# Mutational analysis of a minibinder against L-2-amino-thiazoline-4-carboxylic acid hydrolase

The target was a bacterial L-2-amino-thiazoline-4-carboxylic acid hydrolase.

Target sequence: MGLEQKFKMLQMIYAGALTDFVLRMGKEGILEKVTLEKREEQMLNGKIRAAQFGIEKPEGVFLVLSDLFGCADWTVERNDEGIKAQATKCMLCAMAKKTGAQSPCNIFCLDPMEGMMRGLNPDIEFDVRETLWSGQKCTVNVTKKEPVNIRNLSNANLYY

Starting binder sequence: NDEEKEELLEILLEKADDAVFSDDEDDYDEYAKKAEEFEKAIDDDDDDEYRLLFYFFQSYISNLLERMYEALQ

The predicted pose of the binder on its target:
Amino acid sequence: MGLEQKFKMLQMIYAGALTDFVLRMGKEGILEKVTLEKREEQMLNGKIRAAQFGIEKPEGVFLVLSDLFGCADWTVERNDEGIKAQATKCMLCAMAKKTGAQSPCNIFCLDPMEGMMRGLNPDIEFDVRETLWSGQKCTVNVTKKEPVNIRNLSNANLYY
Amino acid sequence: NDEEKEELLEILLEKADDAVFSDDEDDYDEYAKKAEEFEKAIDDDDDDEYRLLFYFFQSYISNLLERMYEALQ
């Protein structure tokens, strides 16, 4: 059996196992609680996780995970404001929807990626614009925090 | 033979992927036919690697795909 076939089988088994965990946690009424608890850990451990995956740049958070786990077809483009990541297919989301699970997106995808992103640079905004769970694609904008816009304050007569 | 099993496995993985992303019951039926064909191909052989991986794969993927398409009934 070739390594590529084994790798694909394991990627599909992984997505199926995560789907089963979401189903079971949802049935027991604990998915939201566990998601929030894991989010705290993911935000604390994000820098270490990025280092373990060899991720040094923001693009890598999406691209390295896409290559390794094979769930989604992430693409990333860079512009003046930061990066925009998009995915049009996600095996985990597809499996979860069709089995009647609750959303797997925060607990197993978005929160881990946000944690690593903030670990690389804590001064970013991780803006989830759309997900395949409720929309047509996954879209995440990662931008640098901007200073407070003083021009908006000047219309308020704060300096007179 | 090993080449035949590898070709069947490649097709099986493609059909599994198609079935995950499709709402069409025909795509599940195509997957199910290939899974049965592959299972027969490995039953006549003492190849533990194919047997172990297939039944592990079946415990997560085939059962999950079956549940996905039963909900469309």

All structures and changes in binding were predicted computationally, and none was measured.

## 1. Positions 17 and 21

Mutating the binder from D to T at position 17 and F to W at position 21 was predicted to diminish binding. In helix 1, D17 had formed a salt bridge with target K8, which neutral threonine could not replace. W21 retained the packing on target K89, C90, M91 and A94. Either the lost charge or the larger ring may have been responsible. The starting design remained the baseline, the best design so far.

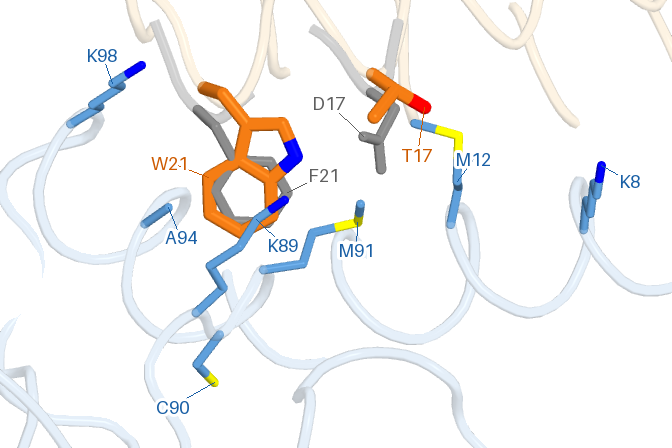
F to W at position 21 and D to T at position 17 (old side chains gray, new orange), with target residues including K8, M91 and A94 in blue. Each close-up shows one of several predicted models, with close polar atoms joined by dashes; the text counts only contacts that most of the models share.

## 2. Positions 64 and 71

With L to N at position 64 and A to R at position 71, predicted binding was stronger. In helix 3, N64 traded some of leucine's packing for a hydrogen bond to the backbone of target G16. Unlike alanine, R71 reached the target, bonding to the K98 backbone and lying against T99 and G100. Either new hydrogen bond may have helped, and both mutations entered the baseline.

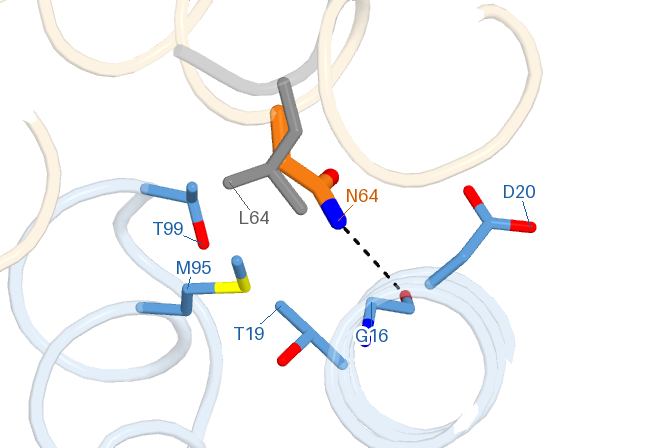
L to N at position 64, with target G16, T19, M95 and T99.

## 3. Positions 9, 10 and 49

A mutant combining L to F at position 9, E to I at position 10 and E to M at position 49 came out far behind in the prediction. Binder L9 had rested on target M1, Q5 and M9, and binder E49 had paired with target K6. The mutant could not be placed reliably, so its contacts offered no explanation.

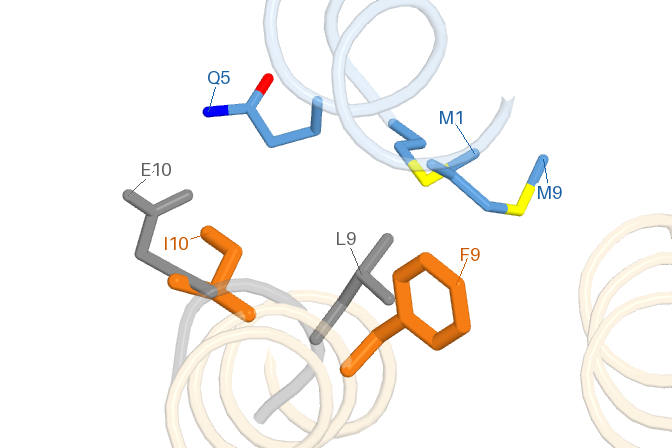
L to F at position 9 and E to I at position 10, with target M1, Q5 and M9.

## 4. Position 45

Predicted binding was weaker after mutation of D to S at position 45. Neither residue at this loop position consistently touched the target. Binder R67 lost contact with target T99, but the link to the mutation was unclear.

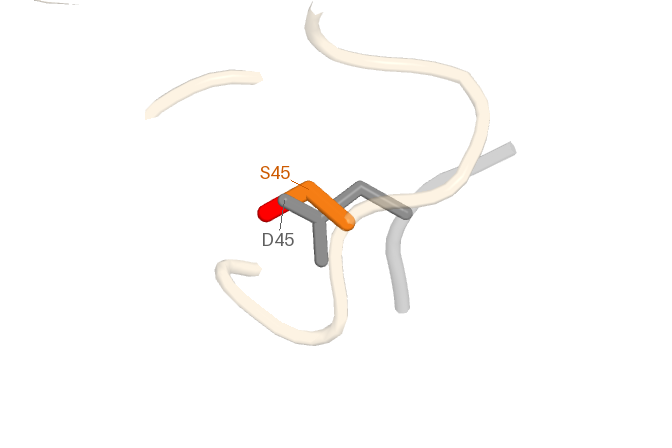
D to S at position 45, with no target residue near enough to draw.

## 5. Position 57

Mutation of F to W at position 57 was predicted to boost binding greatly. Both rings extended from helix 3 onto target M9, M12 and I13, and the larger indole probably filled this hydrophobic patch more completely. Binder L53 also gained contact with target L10, and binder M68 with target M95. This mutant became the baseline.

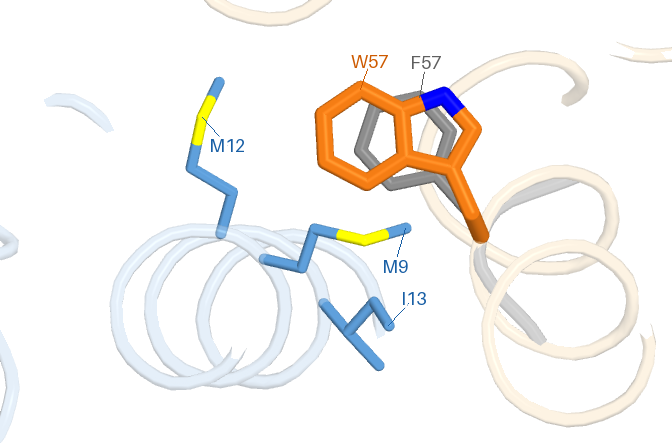
F to W at position 57, with target M9, M12 and I13.

## 6. Position 64

The mutant with N to I at position 64 came out behind in the prediction. Isoleucine still lay against target T19, M95 and T99 but could not hydrogen-bond to the G16 backbone, suggesting that this bond mattered more than added hydrophobicity. Binder M68 also lost its packing against target M95 and T99.

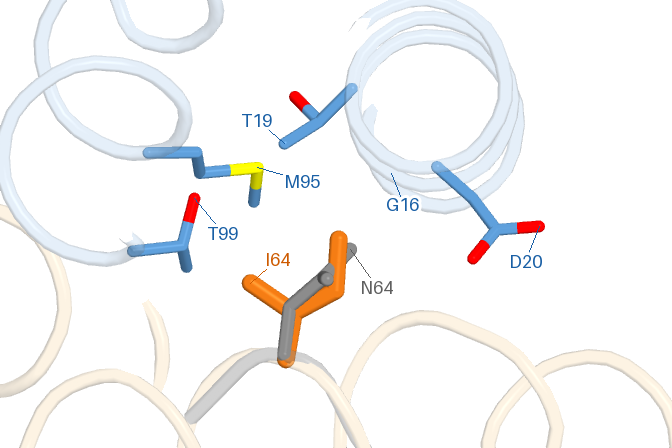
N to I at position 64, with target G16, T19, M95 and T99.

## 7. Positions 56, 60 and 64

Together, F to N at position 56, Y to F at position 60 and N to L at position 64 made predicted binding much weaker. Polar N56 only grazed target I13, where the ring had packed. F60 gained contact with target I13 but lost D20, and L64 gave up the bond to target G16. Any of these helix 3 changes could have contributed.

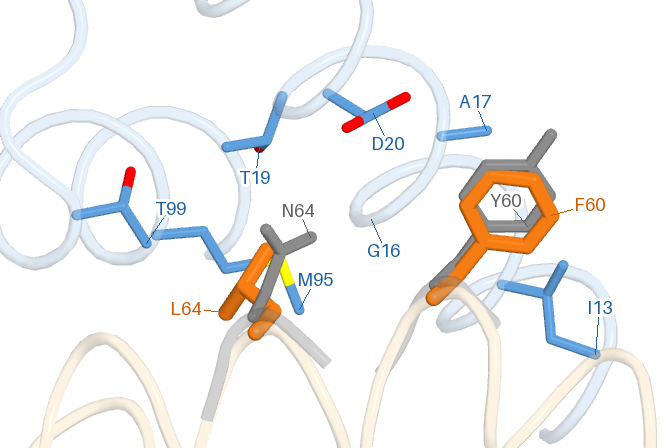
N to L at position 64 and Y to F at position 60, with target I13, G16 and D20.

## 8. Positions 6, 17 and 61

The combination of E to K at position 6, D to E at position 17 and I to V at position 61 came out ahead in the prediction. Binder K6 reached target M1 while keeping the backbone hydrogen bond to Q5. The longer E17 preserved a salt bridge with target K89 and added packing on M91. V61, like isoleucine, touched target M12 and I13. The added packing may have helped, although no mutation was tested alone. All three joined the baseline.

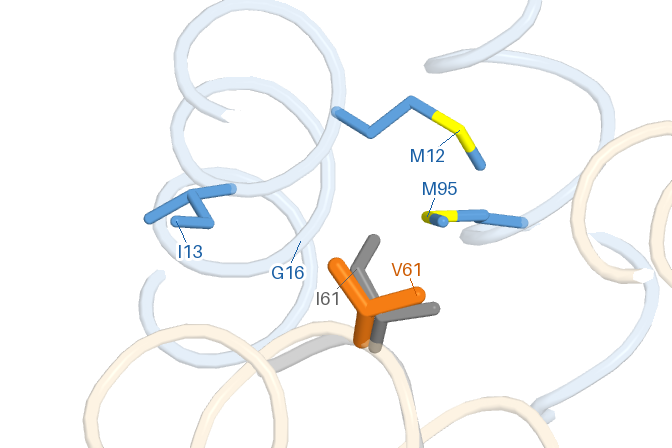
I to V at position 61, with target M12 and I13.

## 9. Positions 56 and 64

Introducing F to K at position 56 and N to H at position 64 was predicted to diminish binding. K56 still touched target I13 and H64 still bonded to target G16, but binder R67 lost its salt bridge with target D20. Histidine, now against D20, may have displaced the arginine, or lysine may have suited the nonpolar I13 poorly.

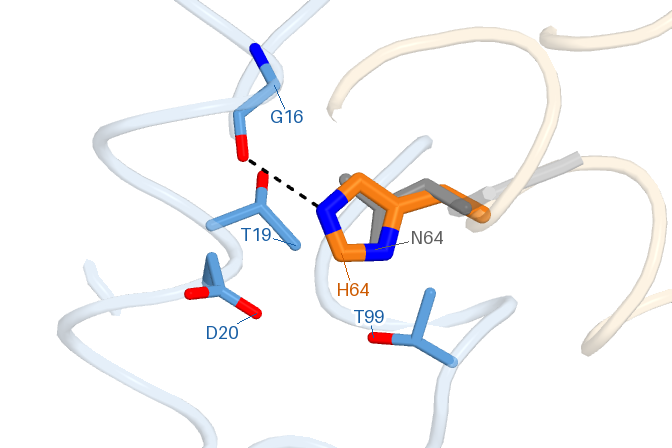
N to H at position 64, with target G16, T19, D20 and T99.

## 10. Positions 10, 49 and 56

Predicted binding was far weaker with E to K at position 10, E to Y at position 49 and F to K at position 56. The mutations respectively removed a hydrogen bond to target Q5, a salt bridge with target K6 and packing on target I13. Making the binder more positive may also have been unfavorable beside this lysine-bearing target helix.

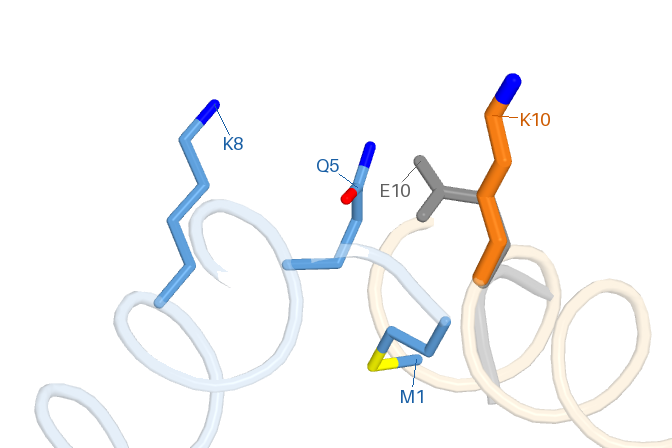
E to K at position 10, with target M1, Q5 and K8.

## 11. Positions 6 and 49

A mutant carrying K to S at position 6 and E to A at position 49 came out behind in the prediction. Serine added a hydrogen bond to target Q5 but no longer reached M1, while alanine abolished the salt bridge with target K6. The new bond apparently did not offset these losses.

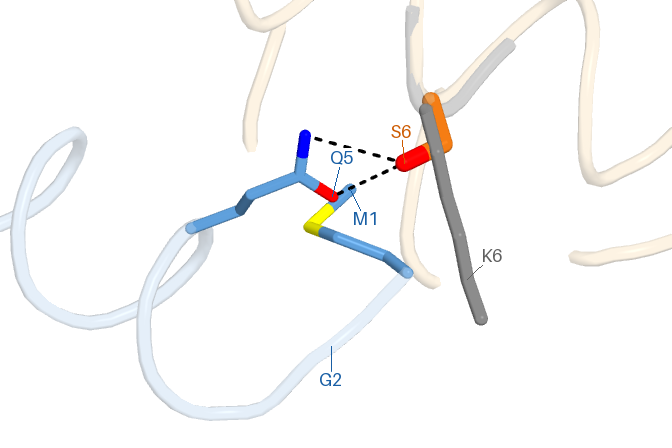
K to S at position 6, with target M1, G2 and Q5.

## 12. Position 53

Changing L to R at position 53 was predicted to diminish binding sharply. This helix 3 leucine had nestled against target M1, K6 and M9. Arginine lost the M9 contact and brought its positive charge close to target K6, probably adding repulsion to poorer hydrophobic packing.

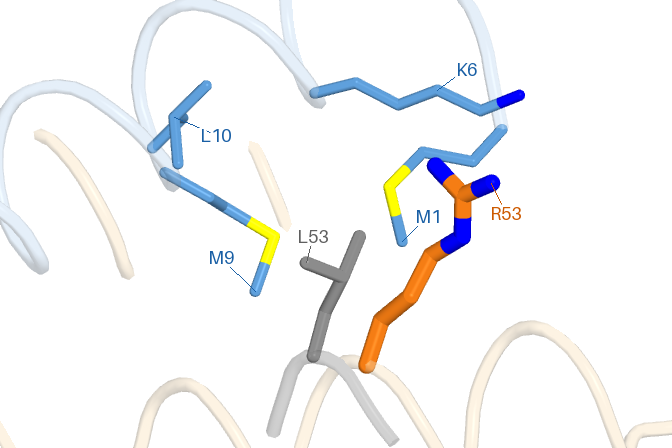
L to R at position 53, with target M1, K6, M9 and L10.

## 13. Positions 39, 57 and 71

With E to S at position 39, W to F at position 57 and R to A at position 71, the design came out far behind in the prediction. Position 39, in helix 2, had no stable target contact in either form. F57 put a smaller ring on the same patch, and A71 lost arginine's hold on target K98 to G100. Mutant 5 suggested that losing tryptophan explained at least part of the decline.

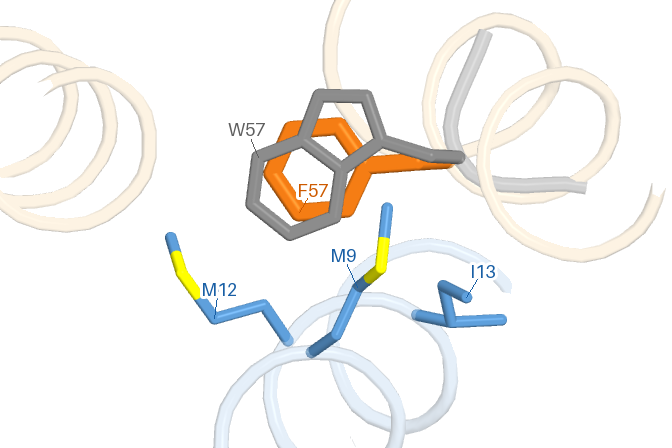
W to F at position 57, with target M9, M12 and I13.

## 14. Positions 17, 21 and 56

Mutations of E to M at position 17, F to Y at position 21 and F to S at position 56 left predicted binding much weaker. M17 shifted to target M12, forfeiting the K89 salt bridge. Y21 exchanged packing on target M91 for a bond to its backbone, and S56 offered target I13 little nonpolar surface. Their individual effects could not be separated.

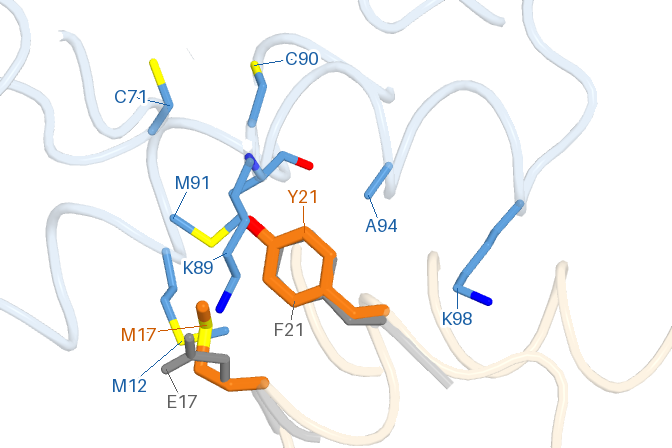
F to Y at position 21 and E to M at position 17, with target M12, K89 and M91.

## 15. Position 21

On its own, F to V at position 21 was predicted to diminish binding greatly. At the end of helix 1, phenylalanine had spanned target K89, C90, M91 and A94, whereas valine only brushed A94 and K98. Hydrophobicity seemed insufficient without the ring's reach.

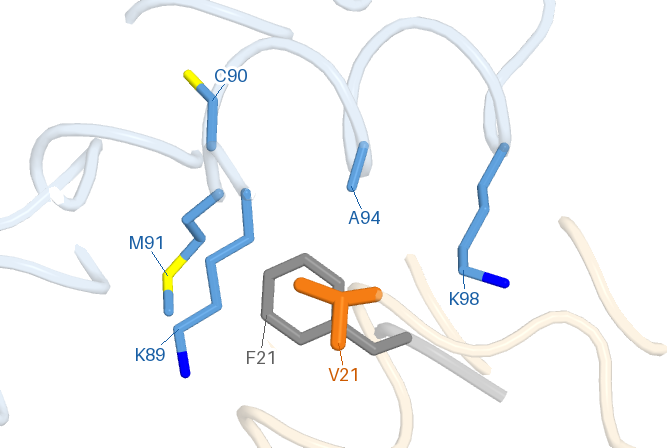
F to V at position 21, with target K89, C90, M91, A94 and K98.

## 16. Position 64

Predicted binding was essentially unchanged by N to Q at position 64. The longer amide lost contact with target T99 but kept the G16 backbone bond and T19 packing, which may explain the tolerance. The baseline retained asparagine.

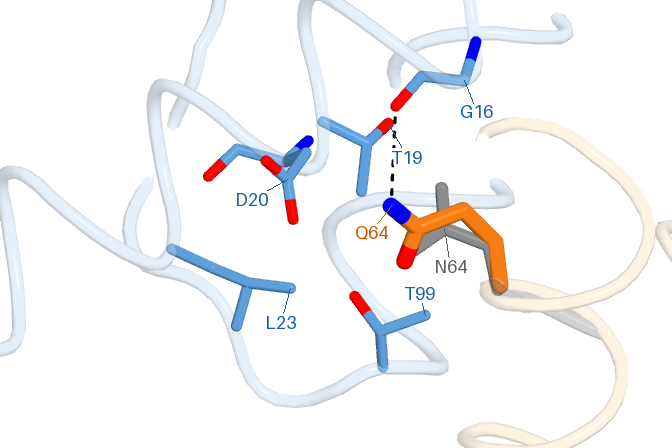
N to Q at position 64, with target G16, T19 and T99.

## 17. Positions 9 and 67

Pairing L to M at position 9 with R to V at position 67 put the mutant far behind in the prediction. Methionine kept leucine's target partners. In helix 3, V67 removed a like charge near target R24 but lost the salt bridge with D20 and packing on L23, making it the likelier, though unconfirmed, cause.

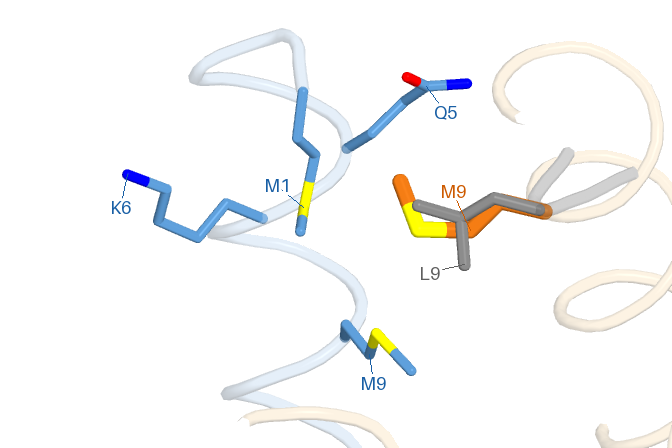
L to M at position 9, with target M1, Q5 and M9.

## 18. Positions 13 and 60

After mutation of L to W at position 13 and Y to S at position 60, predicted binding was weaker. In helix 1, W13 bonded to the target K8 backbone but left Q5 and M9 for M12. S60 bonded to the backbone of target I13 and A17 but lost the ring's packing against A17 and D20. The added hydrogen bonds apparently failed to compensate for the altered packing.

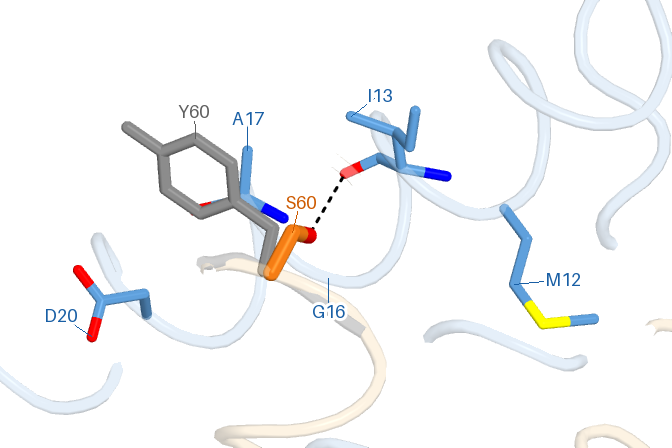
Y to S at position 60, with target I13, G16, A17 and D20.

## 19. Positions 20, 68 and 71

Combining V to N at position 20, M to L at position 68 and R to F at position 71 was predicted to diminish binding severely. In helix 1, polar N20 lost valine's contacts with target A94 and K98. Neither L68 nor F71 maintained the earlier contacts around target K98 and T99, suggesting that both binder helices had loosened from this region.

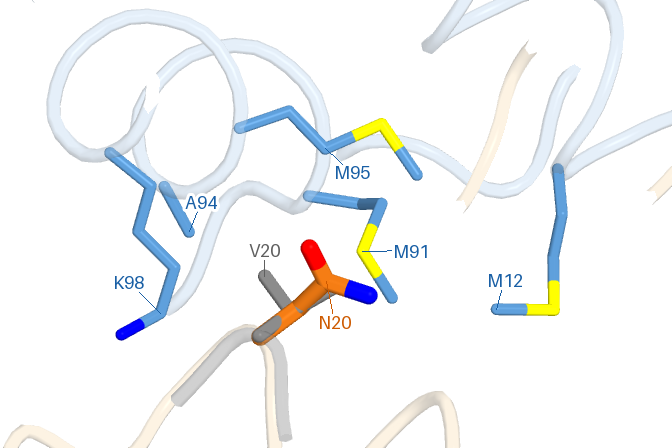
V to N at position 20, with target M91, A94, M95 and K98.

## Final design and interface preferences

Mutant 8 was the best overall, with a confidently modelled interface and far stronger predicted binding than the starting design. It carried K6, E17, W57, V61, N64 and R71 in place of the original residues.

Final binder sequence: NDEEKKELLEILLEKAEDAVFSDDEDDYDEYAKKAEEFEKAIDDDDDDEYRLLFYFWQSYVSNNLERMYERLQ

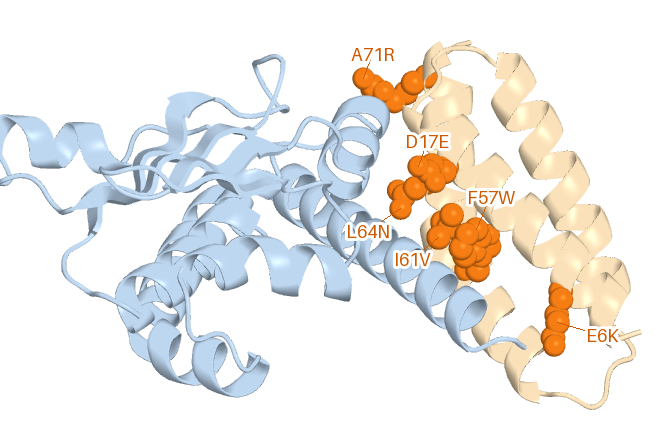
The final complex, with the target pale blue, the binder pale orange and side chains that differ from the start as orange spheres.

The predictions favored a hydrophobic interface built from binder helices 1 and 3. Single mutations supported tryptophan at position 57 over target M9, M12 and I13, leucine at 53 beside target M1 and M9, and phenylalanine at 21 against target K89, C90, M91 and A94. Position 64 was best served by an amide, asparagine or glutamine, bonded to the target G16 backbone.

Less direct evidence, from combined mutations, favored glutamates at positions 17 and 49 opposite target K89 and K6, arginines at 67 and 71 reaching target D20 and the K98 backbone, and aromatic rings at 56 and 60. The predictions argued against shrinking the interface rings, placing a positive charge near target K6, making position 64 nonpolar, or giving up packing and salt bridges for extra hydrogen bonds.